# Shaping a nanobody against a bacterial ACT domain-containing protein

The site on this bacterial ACT domain-containing protein posed a mixed chemical problem. Its strands offered hydrophobic side chains beside polar ones, while lysines and a helical arginine made the surroundings largely positive. A binder had to cover greasy surface without stranding the neighbouring charges.

Target sequence: MIRTPSAGYSIQIRLEIFTKPGMLGRVASAIGKAGGDIGAIDIVGFKKNITVRDIIVSVADIPMGQKVVDQLKQVKGVNVLNVTDRTYMVHQGKITLII

Starting nanobody (VHH): DVQLVESGGGLVQAGGSLGLSCAASGTTYEAFKAGWYRQAPGKQREMVATSFLSDYTNYADSAKGRFTISRDNAKNTVYLQMNSLKPEDTAVYYCNYLFLDDDDDGYDYWGQGTQVTVSS

Here is the predicted structure of the unmutated complex.
Amino acid sequence: MIRTPSAGYSIQIRLEIFTKPGMLGRVASAIGKAGGDIGAIDIVGFKKNITVRDIIVSVADIPMGQKVVDQLKQVKGVNVLNVTDRTYMVHQGKITLII
Amino acid sequence: DVQLVESGGGLVQAGGSLGLSCAASGTTYEAFKAGWYRQAPGKQREMVATSFLSDYTNYADSAKGRFTISRDNAKNTVYLQMNSLKPEDTAVYYCNYLFLDDDDDGYDYWGQGTQVTVSS
């Protein structure tokens, strides 16, 4: 555990979202309520009445990332498919280990 | 209005199989989500399996490899095939539907529950 101000974490969340006006706004609100900061939002694909999106979310720590996912699971018409950790920990590990 | 009819519960010996079904009527919409939850005495209700409009399925760790969720869209019916049953699977099983349309937030519906008892 790092005692200095924590490094931010970045997660990529793949969502299936029921296709209707306002659904992306509800997703954004759920992420913000949990304390996540939205970065990129991309459309990955479409299915019948479903839009698949990838959303990059910056969070302060791992518990906040879990809170973001938990809040998204509460949004009707949203299904969380996958969460990928895009934190720069590998970068930090390489820097620390290369002396 | 939406009505749910659950069937298929009962008593079975450990290692056996049961199939559950839950038919929804009173709506023309396809369900965004349809699935099965269970509640054992003294425990919280937990998700067992969920099937989404996209055909994505999600299973609890305790159900993976033993249970299979499926849907028949023509009958608006969701099924749970339970194999290799264990006494720990004993619970009341509830079906759940979420219907959405273009104009509203959708409605969650729950079945009455059907008892599954796995002996010895």

All structures and binding outcomes here were computed, and none was measured. Numbering is sequential along each chain rather than by an antibody scheme.

The starting nanobody set CDR1 Phe32 against target Phe18, Ile50, Gly77 and Val78. Binder Glu30, Asp105 and Asp108 formed salt bridges with target Lys48, Arg26 and Lys76, respectively. Each round applied swaps to the reference, the best design up to that point.

## Round 1: Leu53 to Ile and Asp101 to Ser

This pair was predicted to boost binding and entered the reference. In CDR2, Ile53 kept leucine's contact with target Ile50 but left Phe18. In CDR3, Asp101 had only grazed target Lys20, whereas Ser101 hydrogen-bonded to it through the backbone. That bond may have helped, although neither swap was isolated.

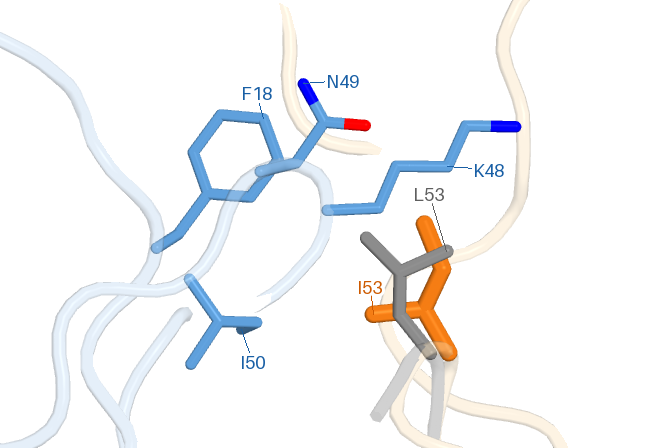
Leu53 to Ile near target Phe18 and Ile50, with the old side chain gray, the new one orange and target residues blue. Dashes in these pictures mark polar contacts in a single prediction; a bond that most other predictions lack is treated as absent in the text.

## Round 2: Leu98 to Ile and Gly106 to Ile

These CDR3 swaps were predicted to diminish binding sharply and were dropped. Leu98 had rested against target Lys76, which Gly106 merely brushed. No reliable pose emerged, so crowding by either branched side chain remained a guess.

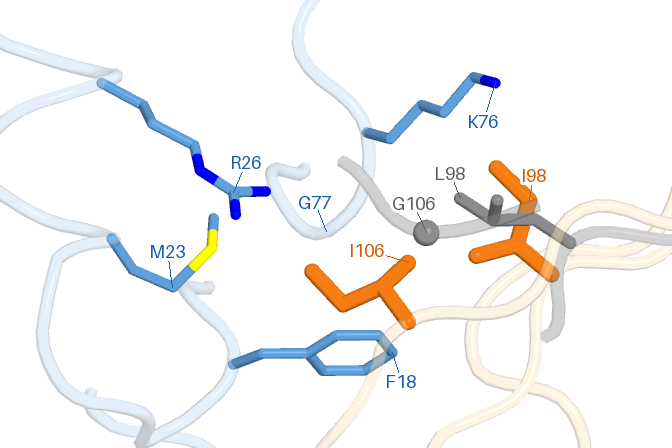
Leu98 to Ile and Gly106 to Ile near target Lys76 and Gly77.

## Round 3: Leu98 to Gly

Glycine here was predicted to diminish binding greatly and was rejected. The complex again lacked a dependable pose. This single swap suggested that Leu98 mattered, perhaps by covering the hydrocarbon stem of target Lys76 or by supporting CDR3.

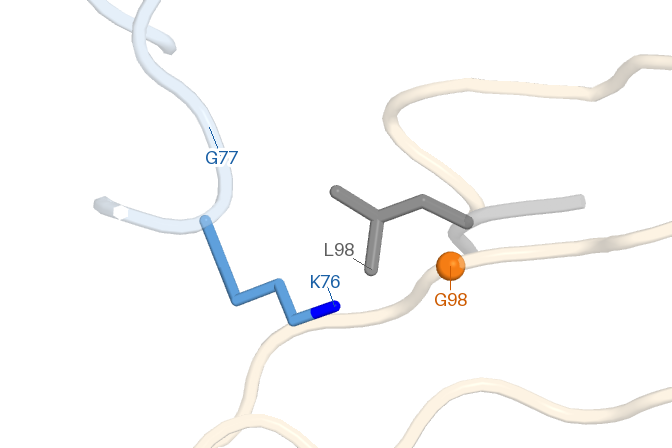
Leu98 to Gly beside target Lys76 and Gly77.

## Round 4: Phe52 to Tyr and Asp105 to Phe

Together these were predicted to diminish binding, leaving the reference unchanged. CDR2 Tyr52 lay against target Asn79 as phenylalanine had. CDR3 Phe105 exchanged the salt bridge to target Arg26 for packing against Lys20, Met23 and Arg26, probably a poor trade in so positive a region.

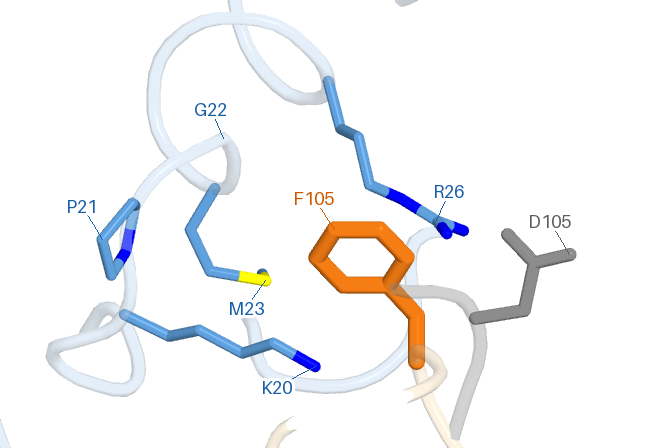
Asp105 to Phe among target Lys20, Met23 and Arg26.

## Round 5: Leu100 to Tyr and Asp108 to Gly

This CDR3 pair was predicted to diminish binding and was set aside. Tyr100 retained leucine's contact with target Phe18, reached Lys76 and Gly77, and hydrogen-bonded to Lys20, but Gly108 lost the Lys76 salt bridge. The pose shifted, separating binder Phe32 from target Phe18 and binder Leu98 from target Lys76. The new contacts apparently did not compensate.

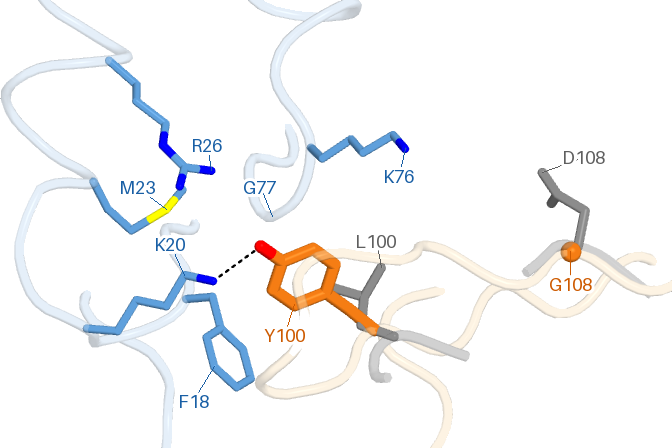
Leu100 to Tyr and Asp108 to Gly near target Phe18 and Lys76, with the old binder overlaid on the new pose.

## Round 6: Phe32 to Gly and Tyr56 to Asn

The two swaps were predicted to diminish binding severely and were discarded. No trustworthy pose remained. Phe32 had covered the target's hydrophobic patch, and CDR2 Tyr56 had lain against target Asn79 and Leu81. Removing the more broadly packed Phe32 ring seemed the likelier cause, though it was not tested alone.

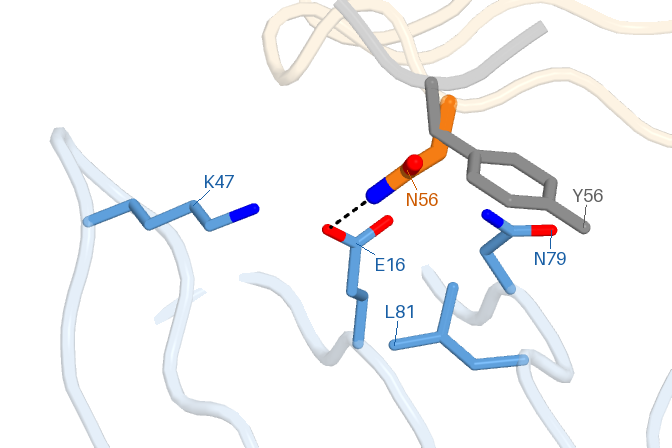
Tyr56 to Asn near target Asn79 and Leu81.

## Round 7: Leu98 to Arg and Asp102 to Glu

These CDR3 changes were predicted to diminish binding and were not kept. Arg98 lost leucine's hold on target Lys76, possibly through charge repulsion, and Glu102 lost aspartate's faint contact with Lys20. The binder shifted, breaking its Asp105 salt bridge to target Arg26.

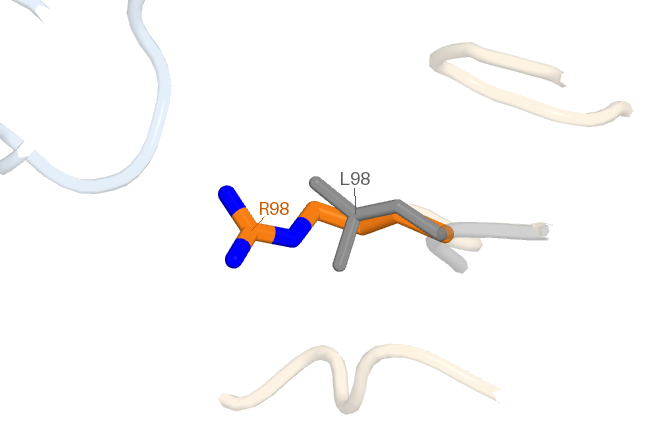
Leu98 to Arg, with the old binder overlaid on the new pose and no target residue close enough to draw.

## Round 8: Phe52 to Asp and Asp102 to Tyr

This combination was predicted to diminish binding steeply, so the reference stood. Asp52 still touched target Asn79 and added a hydrogen bond, but brought negative charge close to target Glu16, a plausible penalty. Tyr102 settled against target Lys20 and Pro21, while binder Ser101 lost its backbone bond to Lys20.

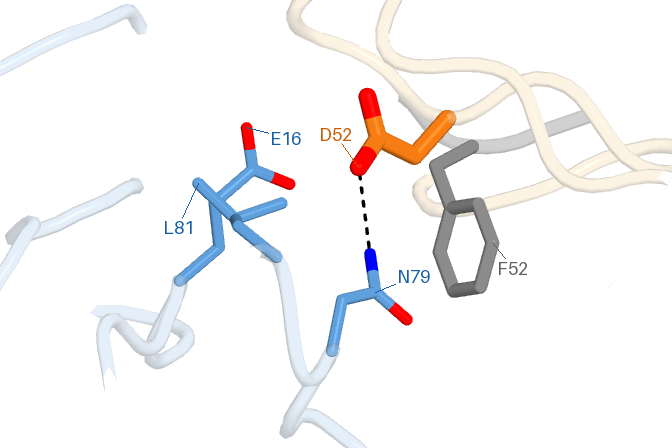
Phe52 to Asp near target Glu16 and Asn79.

## Round 9: Tyr56 to Ser

Serine was predicted to boost binding and joined the reference. It gave up tyrosine's packing against target Asn79 and Leu81 and hydrogen-bonded to Glu16, while binder Asn58 gained a hydrogen bond to target Asn79. A small donor seemingly suited this polar edge better than a ring.

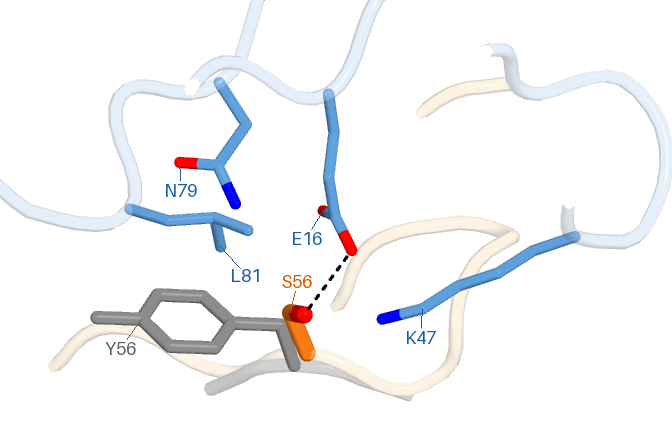
Tyr56 to Ser among target Glu16, Asn79 and Leu81.

## Round 10: Leu100 to Val

Valine was predicted to leave binding about the same and was not adopted. It touched target Phe18 as leucine had, so a shorter hydrophobe appeared sufficient. Elsewhere, binder Asp105 gained packing with target Arg26, and binder Ile53 lost a contact with target Asn49.

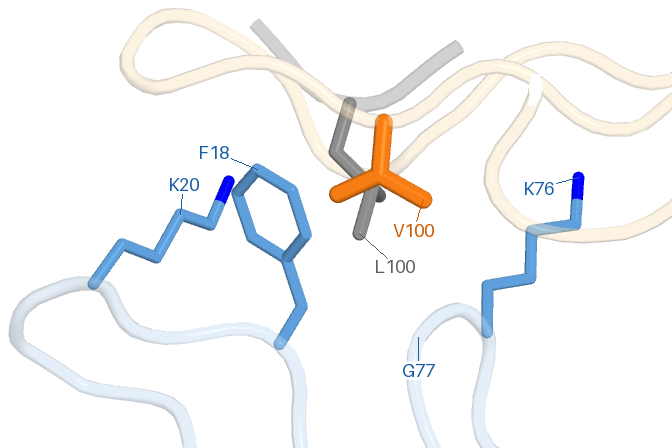
Leu100 to Val beside target Phe18.

## Round 11: Ile53 to Trp

This swap was predicted to diminish binding and was dropped. Isoleucine had nestled against target Asn49 and Ile50, but tryptophan made no lasting contact. Its large ring probably could not fit there.

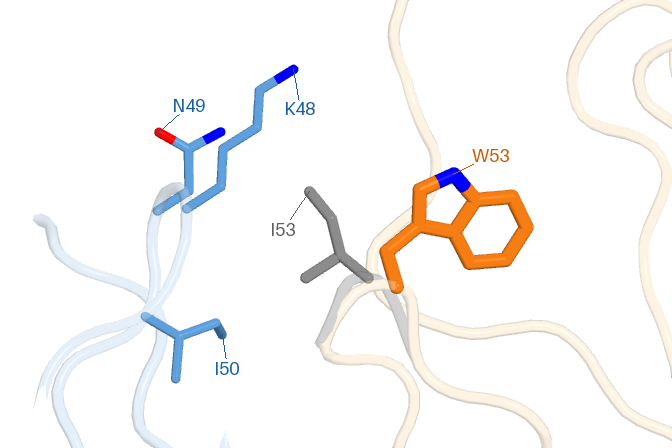
Ile53 to Trp near target Asn49 and Ile50.

## Round 12: Gly106 to Pro

Proline was predicted to diminish binding, and glycine stayed. Pro106 pressed against target Lys76, which glycine had only skimmed, while binder Ile53 lost touch with target Asn49. The contacts explained little, but CDR3 may have needed glycine's backbone freedom.

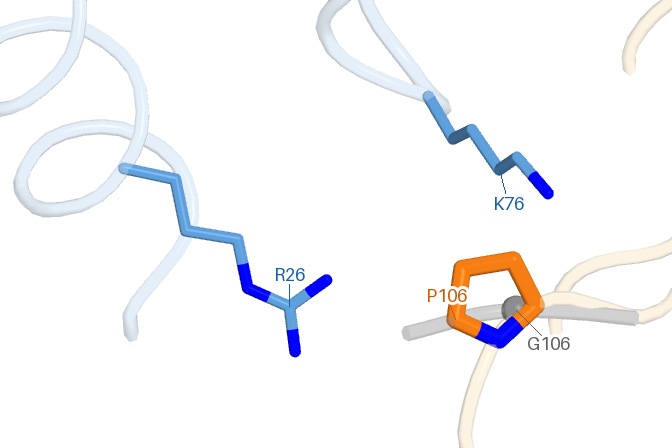
Gly106 to Pro near target Arg26 and Lys76.

## Round 13: Phe52 to Gln and Asp105 to Tyr

These swaps were predicted to diminish binding drastically and were rejected. Gln52 stayed against target Asn79. Asp105 only skirted target Arg26 and Lys76 in this reference, whereas Tyr105 packed against Lys20, Met23 and Arg26. The pose moved, pulling binder Phe32 off target Phe18 and binder Ser56 off target Glu16, which may have outweighed the added packing.

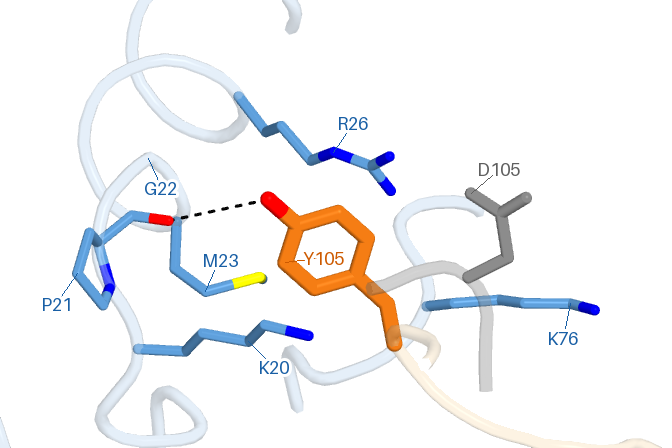
Asp105 to Tyr near target Lys20, Met23 and Arg26, with the old binder overlaid on the new pose.

## Round 14: Asp104 to Trp and Asp105 to Asn

This CDR3 pair was predicted to diminish binding and went no further. Both aspartates had lain loosely near target Arg26. Trp104 packed against target Lys20 and Arg26 and hydrogen-bonded to the Pro21 backbone, while Asn105 held no stable contact. Even loosely placed acids may have supplied useful attraction.

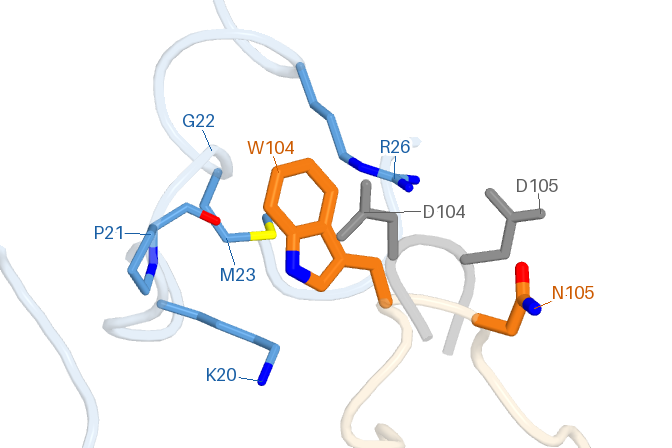
Asp104 to Trp and Asp105 to Asn near target Lys20, Pro21 and Arg26.

## Round 15: Ile53 to Leu and Ser101 to Thr

These conservative swaps were predicted to leave binding essentially unchanged and were not retained. Leu53 touched target Phe18 instead of Asn49 and Ile50. Thr101 preserved the backbone bond to target Lys20, suggesting that either small hydroxyl residue could serve.

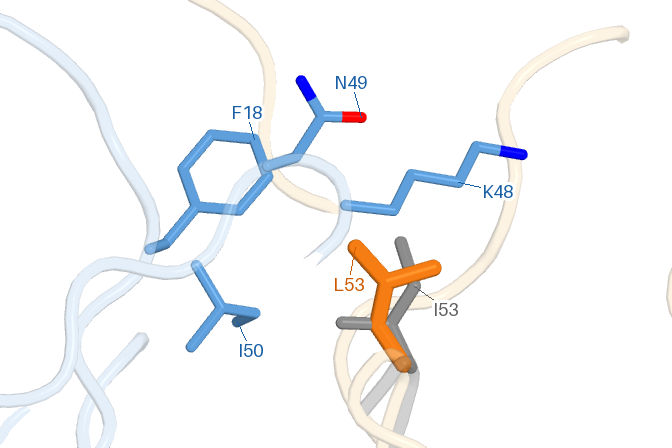
Ile53 to Leu near target Phe18, Asn49 and Ile50.

## Round 16: Leu100 to Val and Tyr107 to Ser

This CDR3 pair was predicted to boost binding and became part of the reference. Val100 stayed on target Phe18, and neither residue at binder position 107 made steady contact. Binder Asp102 gained a backbone bond to target Lys20, while binder Asp105 formed a salt bridge with Lys20 and packed against Arg26. Since valine alone had been neutral, Ser107 probably helped the loop settle, alone or together with Val100.

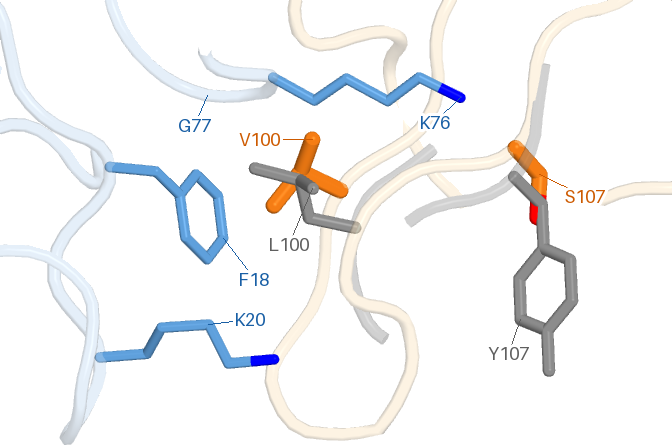
Leu100 to Val and Tyr107 to Ser, with target Phe18, Lys20 and Lys76.

## Round 17: Lys33 to Arg and Asp55 to Gly

These swaps, in CDR1 and CDR2 respectively, were predicted to have little effect on binding and were left out. Neither position engaged the target consistently before or after. Binder Val100 gained a contact with target Gly77, to no evident benefit.

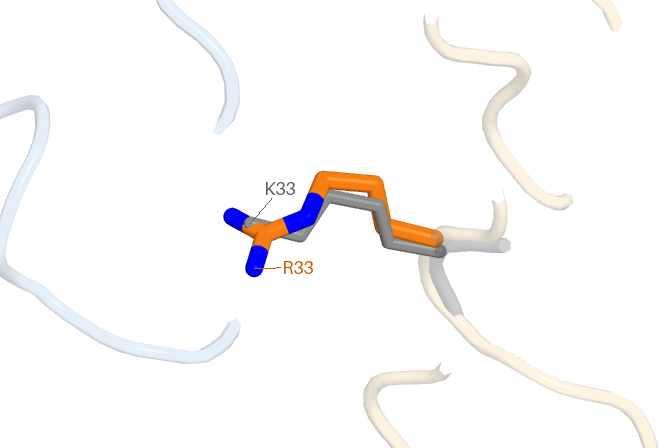
Lys33 to Arg, with no target residue close enough to draw.

## Round 18: Val100 to Asp and Asp105 to Asn

This pair was predicted to diminish binding heavily and was discarded. No credible pose was found. The swaps put a charge where valine had met target Phe18 and neutralized the partner of target Lys20 and Arg26. Either could have been responsible.

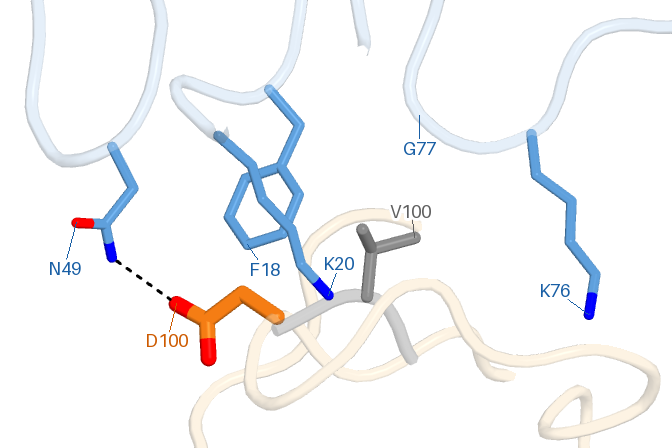
Val100 to Asp near target Phe18 and Lys20.

## The final design and what the target wants

The best design came from round 16 and carried Ile53, Ser56, Val100, Ser101 and Ser107. It was predicted to bind far better than the starting nanobody, with a confidently modelled interface.

Final sequence: DVQLVESGGGLVQAGGSLGLSCAASGTTYEAFKAGWYRQAPGKQREMVATSFISDSTNYADSAKGRFTISRDNAKNTVYLQMNSLKPEDTAVYYCNYLFVSDDDDGSDYWGQGTQVTVSS

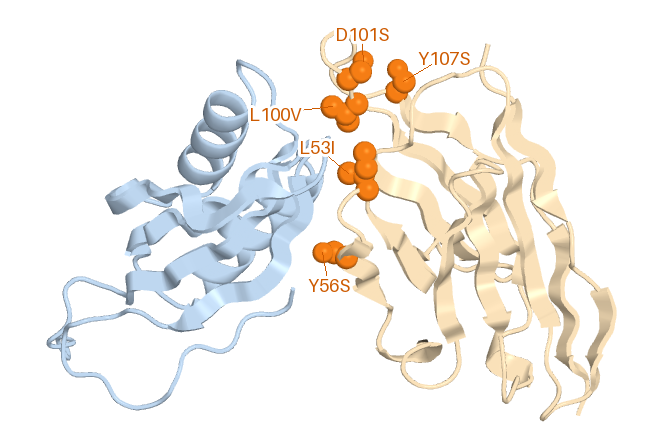
The final complex, with the target pale blue, the binder pale orange and side chains that differ from the start as orange spheres.

The predictions favored a hydrophobic centre, with binder Phe32 over target Phe18, Ile50, Gly77 and Val78, and modest aliphatic residues at binder positions 53 and 100. Leu98 against target Lys76 had direct support from a single swap, and Phe52 remained against target Asn79.

Around that centre, they favored small polar residues and acids. Binder Ser54 and Ser56 hydrogen-bonded to target Glu16, and Ser101 and Asp102 held target Lys20 through backbone bonds. Binder Glu30 paired with target Lys48, Asp105 with Lys20 and Arg26, and Asp108 with Lys76. Serine at binder position 107 appeared to help indirectly.

The predictions disfavored tryptophan at binder position 53, proline at 106 and glycine at 98. Paired swaps also argued, less directly, against removing Phe32, placing acid near target Glu16 or Phe18, and trading away the CDR3 aspartates that faced the target's positive charges, even for aromatic rings that added packing.